R78 juts from a helix of the target, the Heliobacterium septation protein SpoVG, one turn from the oppositely charged E82. The starting antibody Fv reaches both, along with nearby strands and loops. All structures and binding outcomes here are computed, and none has been checked experimentally.

Target: MKVTDVTIRKSFEDSDLEAIVSVTFNDYFVVHDIKIIKEQNNYYIEMPKHKRADGQLVNIASPTNPTVMQEITKAIIRAYQENAVSEDSMAKQD

Starting Fv: VH: EVQLVQSGAEVKKPGASVKVSCKASGYTFTRYAMHWVRQAPGQGLEWMGRIYPGNGDTNYAQKFQGRVTMTRDTSISTAYMELSRLRSDDTAVYYCARGSITYWGQGTLVTVSS VL: QSVLTQPPSVSEAPRQRVTISCSGSSSNIGKYSVHWYQQLPGKAPKLLIYYNNFREAGVSDRFSGSKSGTSASLAISGLQSEDEADYYCAAIGRRGSSAVFGGGTKLTVL

Predicted structure:
């Protein structure tokens, strides 16, 4: 499973929530509302969640094992860090 | 595969200008910052500035403000760094580097001598 | 001169562990990601560690990075003669907006 695109939908300054992104896998499957969270010296991702009737939050989508989670985390954080600040205002590419 | 291919070595006299090019391939040129970093002989790495190729926005290190100009031509996926009023202490290898400085060009030696 | 402070040199015996420090401030390391680069003589720098503690693909697990407050460290275990190089830290602004480098550290394996 390969991260093939990361699109920054919203970014935040001075917040533990750094960004909300959409991630495309293998060029044909996208997961929306993945969050990039800053916790002191580290960044991690949070998969999108759904609120159940009892008020609990559960993941809508998630990797099936820790190795895949680590791989996609690295790829998403790297893509976030490499994306230019003005990407949302740029002309169409492609 | 991401590739950054820089223009060849240059020899300049003091007071001249130099323009180094960096041609990018293997990725969408306008989505990633392009940095310029130099290294004088026997010295450390020194950040000069960066350009966002999508809109041309630049951020220069204060040391180079007024002497450096960073530009790009998106039609050929090429970034440029021009340094004016050259001095002998501008003799260095000049690197381009993409994104959060994760991929590097091969470097361009600029020699300034009288 | 350099914004980030590294020891000019460190040395250690083969198979031992060495740590290279990188000291900054709240305006750089305190809020930005730290990358580490290896530079062999005559070569362009090579990325080792990005985003504080992620290893670049193909880099040995003998290399590890960490960040605490306004300081960062690169650790190299199981030292080999091939590890002799110059090592640089850098603090990289959000989405490549800016960068500052350390002065570099020459590693000698005795």
């Amino acid at each position: 499973m390969k991260v093939t695109d990361v699109t920054i939908r919203k970014s935040f300054e001075d917040s533990d929530l750094e960004a909300i992104v959409s991630v495309t896998f293998n060029d044909y499957f996208v997961v929306h509302d993945i969050k990039i969270i800053k916790e002191q010296n580290n960044y991690y991702i949070e998969m999108p969640k759904h609120k159940r009737a009892d008020g609990q939050l559960v993941n809508i989508a998630s990797p099936t094992n820790p190795t895949v989670m680590q791989e996609i985390t690295k790829a998403i954080i790297r893509a976030y860090q490499e994306n230019a600040v003005s990407e949302d205002s740029m002309a169409k590419q492609d | 595969e991401v590739q950054l291919v820089q223009s060849g070595a240059e020899v300049k006299k003091p007071g001249a200008s130099v323009k180094v090019s960096c041609k990018a391939s293997g990725y969408t040129f306008t989505r990633y910052a392009m940095h310029w970093v130099r290294q004088a002989p026997g010295q450390g790495l020194e950040w000069m500035g960066r350009i966002y190729p999508g809109n041309g926005d630049t951020n220069y290190a204060q040391k180079f403000q007024g002497r450096v100009t960073m530009t790009r031509d998106t039609s050929i996926s090429t970034a440029y760094m021009e340094l004016s009023r050259l001095r002998s202490d501008d003799t260095a290898v000049y690197y381009c580097a993409r994104g959060s400085i994760t991929y590097w060009g091969q470097g361009t030696l600029v020699t300034v001598s009288s | 001169q350099s914004v980030l402070t590294q020891p000019p040199s460190v040395s250690e015996a083969p198979r031992q562990r060495v740590t290279i420090s990188c000291s900054g401030s709240s305006s750089n390391i305190g809020k930005y990601s730290v990358h580490w680069y290896q530079q062999l003589p005559g070569k362009a720098p090579k990325l080792l560690i990005y985003y504080n503690n992620f290893r670049e693909a193909g880099v040995s697990d003998r290399f590890s990075g960490s960040k605490s407050g306004t300081s960062a460290s690169l650790a190299i275990s199981g030292l080999q003669s091939e590890d002799e190089a110059d090592y640089y830290c850098a603090a990289i602004g959000r989405r490549g907006s800016s960068a500052v480098f350390g002065g570099g550290t020459k590693l000698t394996v005795l």

Numbering is sequential along each chain. Antibody residues are marked heavy or light, and unmarked residues are the target's. The baseline is the best design so far.

The first design combines heavy S100N (CDR-H3) and light Y51M (CDR-L2). The serine hydrogen-bonds to the Q81 backbone, and the tyrosine rests on I77 and Q81. With these mutations, the binder is predicted to bind more avidly, and this becomes the baseline. The asparagine adds a bond to the Q81 side chain, while the flexible methionine also reaches Y43 and Y80. Either could account for the predicted gain.

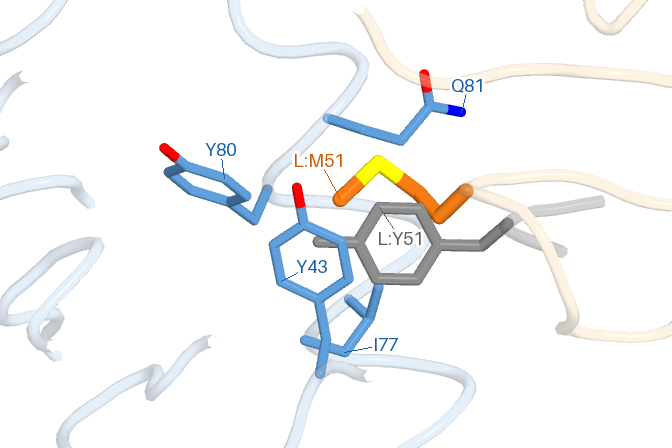
Light Y51M beside Y43, I77, Y80 and Q81, with the old side chain gray, the new one orange and target residues blue. Here and below, any dashes link polar atoms that lie close in one sampled model; the text counts only contacts that most of the models share.

Heavy T102G removes a threonine that touches R78 and bonds to E82, while light R95K (CDR-L3) replaces an arginine against N83 and A84. Should both be made, predicted recognition continues essentially unaltered, so the baseline stands. Glycine loses most of its contact and lysine keeps A84. Heavy Y103 now meets E82, perhaps compensating.

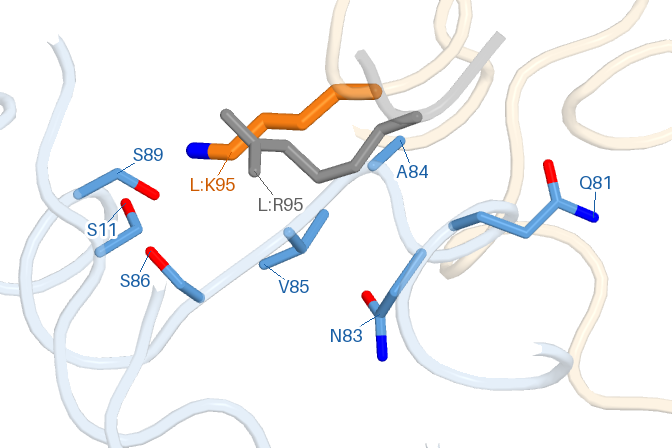
Light R95K near N83 and A84.

Light Y50, a framework residue, bonds to the K74 backbone and leans on R78; light N52 bonds to the N41 backbone. Variant light Y50S/N52F, scored against the target: no real change in predicted affinity, and it is set aside. Both replacements only graze the surface, but new backbone bonds to K38, N41 and E82 may offset that.

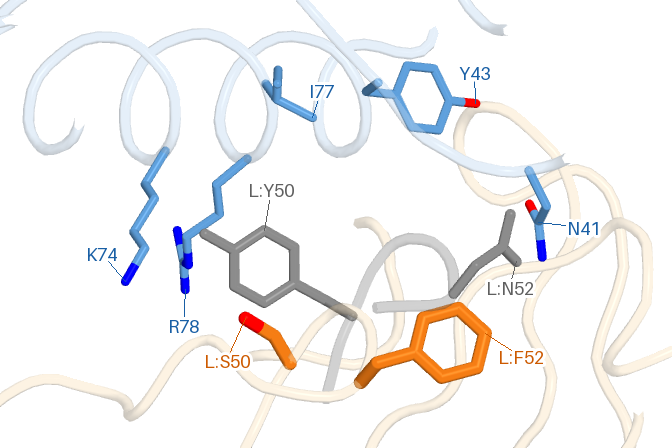
Light Y50S and N52F near N41, K74 and R78.

Heavy R31I and Y32W alter CDR-H1, where the arginine pairs with D5 and bonds to V6 and N83, and the tyrosine lies against E82. This binder is expected to hold on less avidly. Isoleucine keeps only the backbone bond to A84, while tryptophan still meets E82. The cost could be lost polar contacts or the bulkier ring.

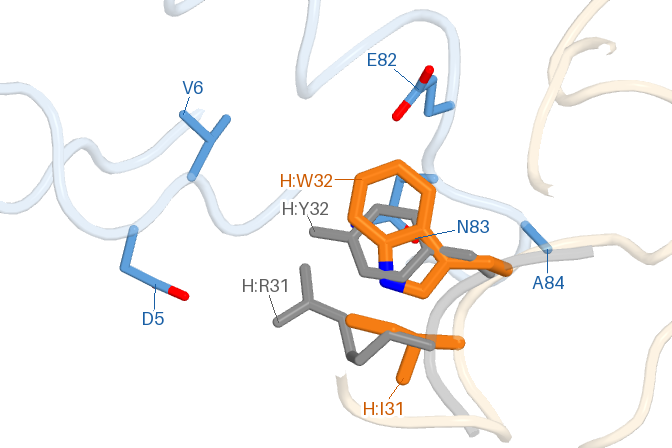
Heavy R31I and Y32W near D5, V6, E82 and A84.

Heavy T102D changes the threonine bonded to E82. Light R94V replaces an arginine that pairs with E13 and E18 and bonds to Y80 and the F12 backbone. Should these be made, recognition is expected to deteriorate. Aspartate pairs with R78 but sits near the like-charged E82, and valine is too short and nonpolar to maintain the arginine's network. Both are plausible penalties.

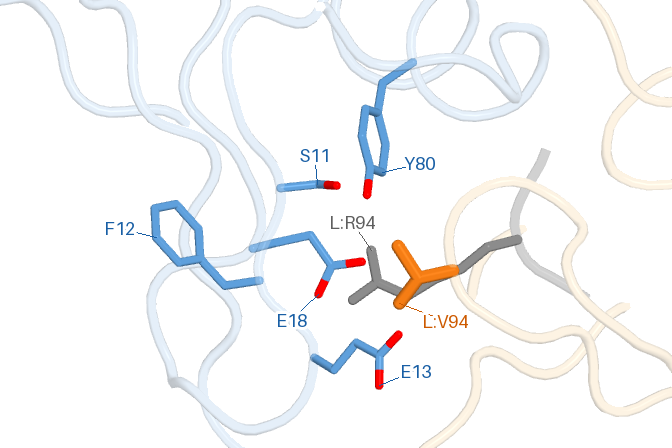
Light R94V near F12, E13, E18 and Y80.

Light R94K changes that same arginine, alongside heavy Y52I at a CDR-H2 tyrosine touching A84. Scored against the target, the variant shows a gain in predicted affinity and becomes the baseline. Lysine keeps E18 and the F12 backbone, light R95 takes over E13, and isoleucine still covers A84. Preserving the charge probably helps, though the contacts don't explain an improvement.

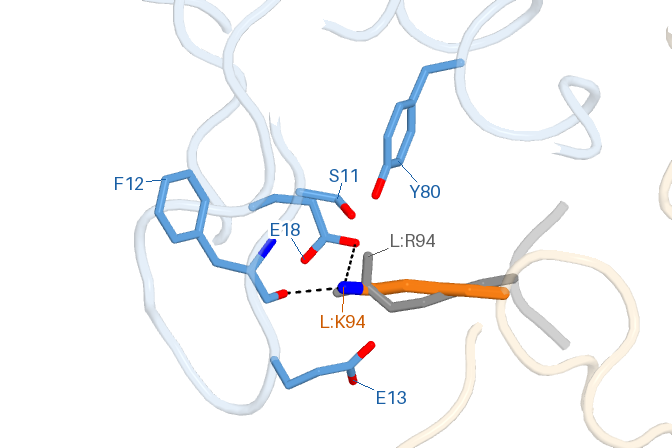
Light R94K near F12, E13 and E18.

Heavy A33W enlarges a residue that hardly reaches A84, and light M51S shortens the methionine spanning Y43, I77, Y80 and Q81. With this pair, modelled binding is less avid. Tryptophan gains contact with A84, while serine keeps Y43 and bonds to Q81 but gives up I77 and Y80. Poorer hydrophobic coverage is one possible cause.

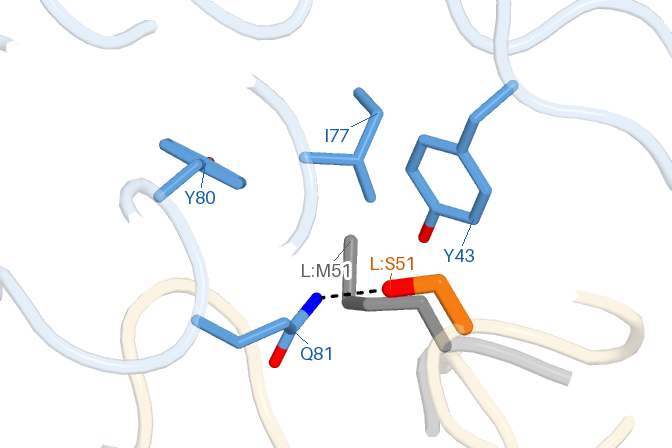
Light M51S among Y43, I77, Y80 and Q81.

Heavy Y32P and R98H (CDR-H3) replace a ring against E82 and a salt bridge to it. Make both, and predicted recognition deteriorates. Neither new residue engages E82 properly. Histidine is shorter and mostly neutral, so it is probably a poor partner for that carboxylate, and proline may also strain its loop.

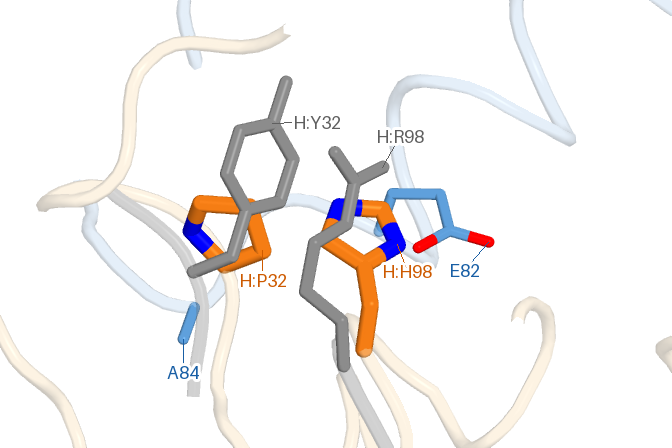
Heavy Y32P and R98H near E82 and A84.

In the framework, light L47 only brushes R78, while light Y50 contacts K74, I77 and R78. Variant light L47Y/Y50M: computed affinity is about unchanged, and the baseline stays. The new tyrosine bonds to Q81 as light H35 stops doing so, and methionine still covers K74 and R78. It looks like an even trade.

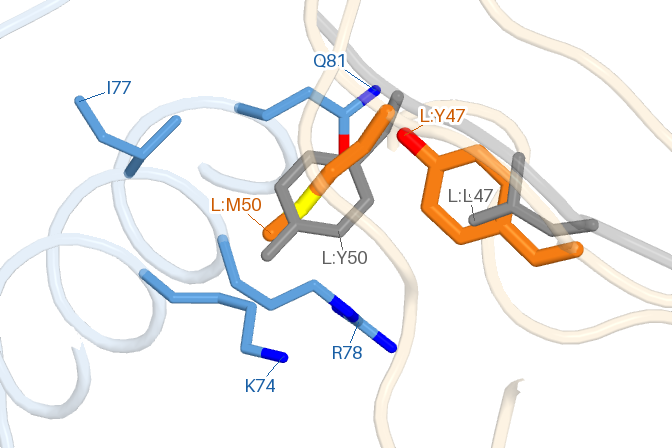
Light L47Y and Y50M near K74, I77, R78 and Q81.

Light S33A (CDR-L1) and L47R change residues that scarcely touch Y43 and R78, respectively. With them, the binder is predicted to bind more avidly, giving a new baseline. Alanine remains peripheral. Arginine bonds to Q81 despite the nearby positive charge of R78, and heavy Y103 gains a bond to R78. Since tyrosine also reached Q81 without a gain, that bond alone is an incomplete explanation.

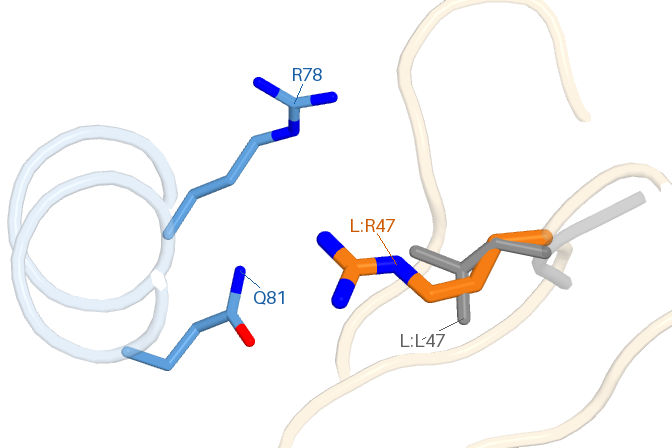
Light L47R beside R78 and Q81.

Light R47L and M51Y restore the starting residues in place of the arginine bonded to Q81 and the methionine between Y43 and the helix. Should both revert, predicted recognition deteriorates sharply. Leucine loses Q81, tyrosine misses Y43 and Y80, and light N53 and F54 lose contacts with N42 and Y43. The pair seems to matter greatly, though their shares can't be separated.

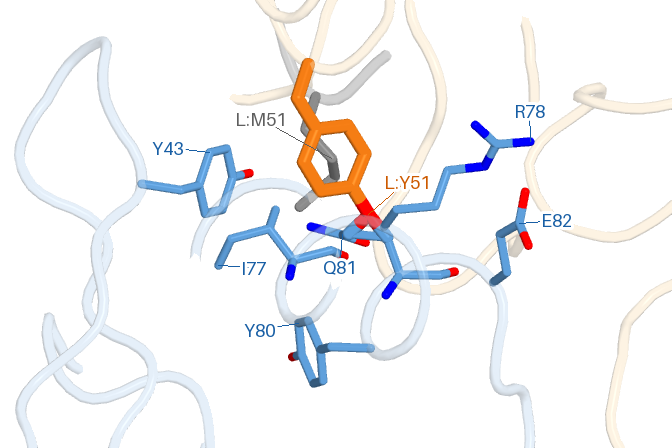
Light M51Y near Y43, I77, Y80 and Q81.

Heavy Y32F takes the hydroxyl off a ring touching E82 and N83, and heavy P53I changes a residue with no lasting target contact. Scored against the target: much the same predicted affinity, so neither is kept. Phenylalanine makes the same contacts and isoleucine stays clear, suggesting that the hydroxyl is dispensable.

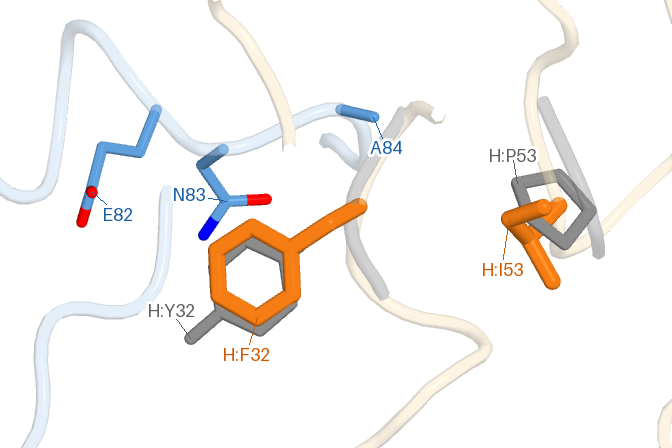
Heavy Y32F and P53I in the region of E82, N83 and A84.

Heavy R98P and light R47G remove the arginines holding E82 and Q81. This binder is predicted to bind far less avidly. Neither replacement makes steady contact, and heavy N100 loses its bond to the Q81 backbone. Stripping polar partners from adjacent helix residues is the likely cause, perhaps compounded by proline distorting CDR-H3.

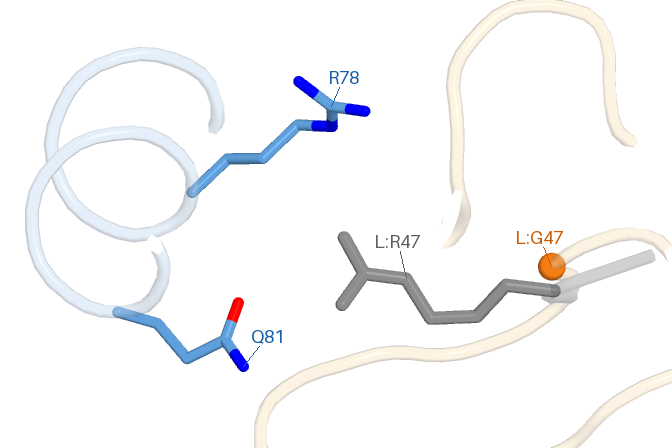
Light R47G near R78 and Q81.

Heavy Y103F and light R47T replace side chains bonded to R78 and Q81. Should they be made, recognition is expected to worsen. Both positions lose steady contact, presumably because phenylalanine lacks the hydroxyl and threonine lacks the reach.

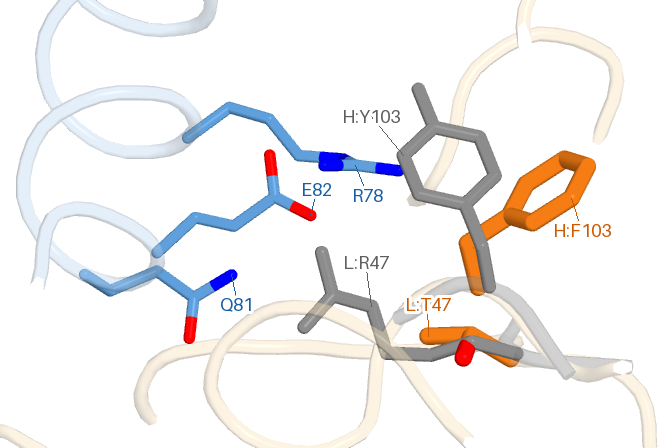
Light R47T and heavy Y103F near R78, Q81 and E82.

Heavy R31L replaces the arginine paired with D5, and light M51L the methionine touching Y43, I77, Y80 and Q81. Variant scored against the target: no appreciable change in predicted affinity, and the baseline holds. The D5 bridge goes, and light L51 retains only Y43 and Q81, but light R47 now pairs with E82. That may compensate, and it suggests D5 is negotiable.

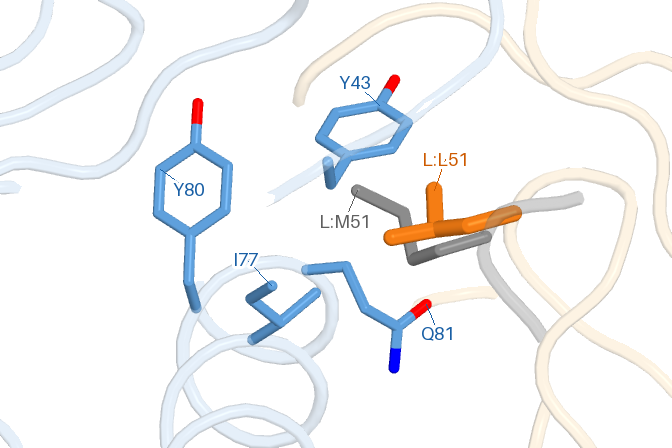
Light M51L among Y43, I77, Y80 and Q81.

Heavy N100F and T102Q enlarge an asparagine bonded to the Q81 backbone and a threonine bonded to Q81 and E82. With these, modelled binding is much less avid. Phenylalanine touches Q81 without bonding, and glutamine bonds to R78 instead. Since glycine was tolerated at heavy 102 earlier, added bulk or the lost asparagine bond seems a likelier culprit than losing threonine.

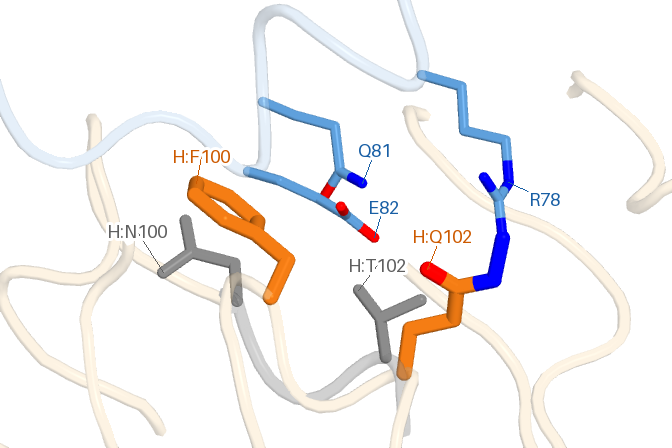
Heavy N100F and T102Q near R78, Q81 and E82.

The best design overall carries heavy Y52I and S100N with light S33A, L47R, Y51M and R94K. It is predicted to bind far better than the start, through a confidently modelled interface.

Final Fv: VH: EVQLVQSGAEVKKPGASVKVSCKASGYTFTRYAMHWVRQAPGQGLEWMGRIIPGNGDTNYAQKFQGRVTMTRDTSISTAYMELSRLRSDDTAVYYCARGNITYWGQGTLVTVSS VL: QSVLTQPPSVSEAPRQRVTISCSGSSSNIGKYAVHWYQQLPGKAPKRLIYMNNFREAGVSDRFSGSKSGTSASLAISGLQSEDEADYYCAAIGKRGSSAVFGGGTKLTVL

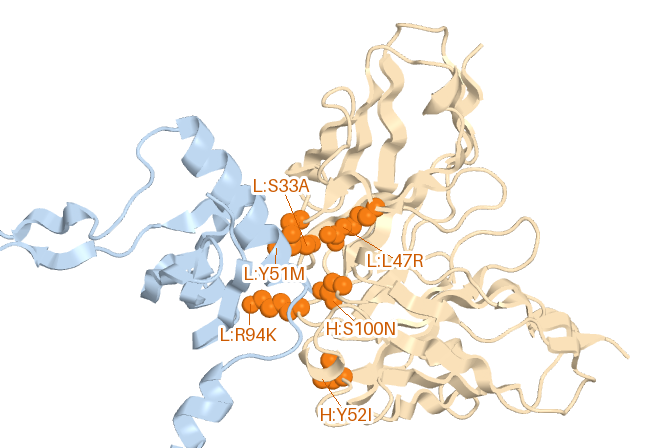
The final complex, with the target pale blue, the binder pale orange and side chains that differ from the start as orange spheres.

The predictions favor surrounding Q81 and E82 with polar partners: a compact hydrogen-bonding residue at heavy 100, and arginines at heavy 98 and light 47. They favor a flexible hydrophobic side chain at light 51 over Y43, I77 and Y80, with methionine covering the most and leucine tolerated. Lysine at light 94 suits E18, and the heavy Y103 hydroxyl suits R78. Heavy 31 and light 50 appear more forgiving.

They disfavor shortening those arginines, losing the charge at light 94, putting serine or tyrosine at light 51, and adding bulk at heavy 100 and 102 or an acid beside E82. Because every mutation came paired, these single-position preferences remain inferences.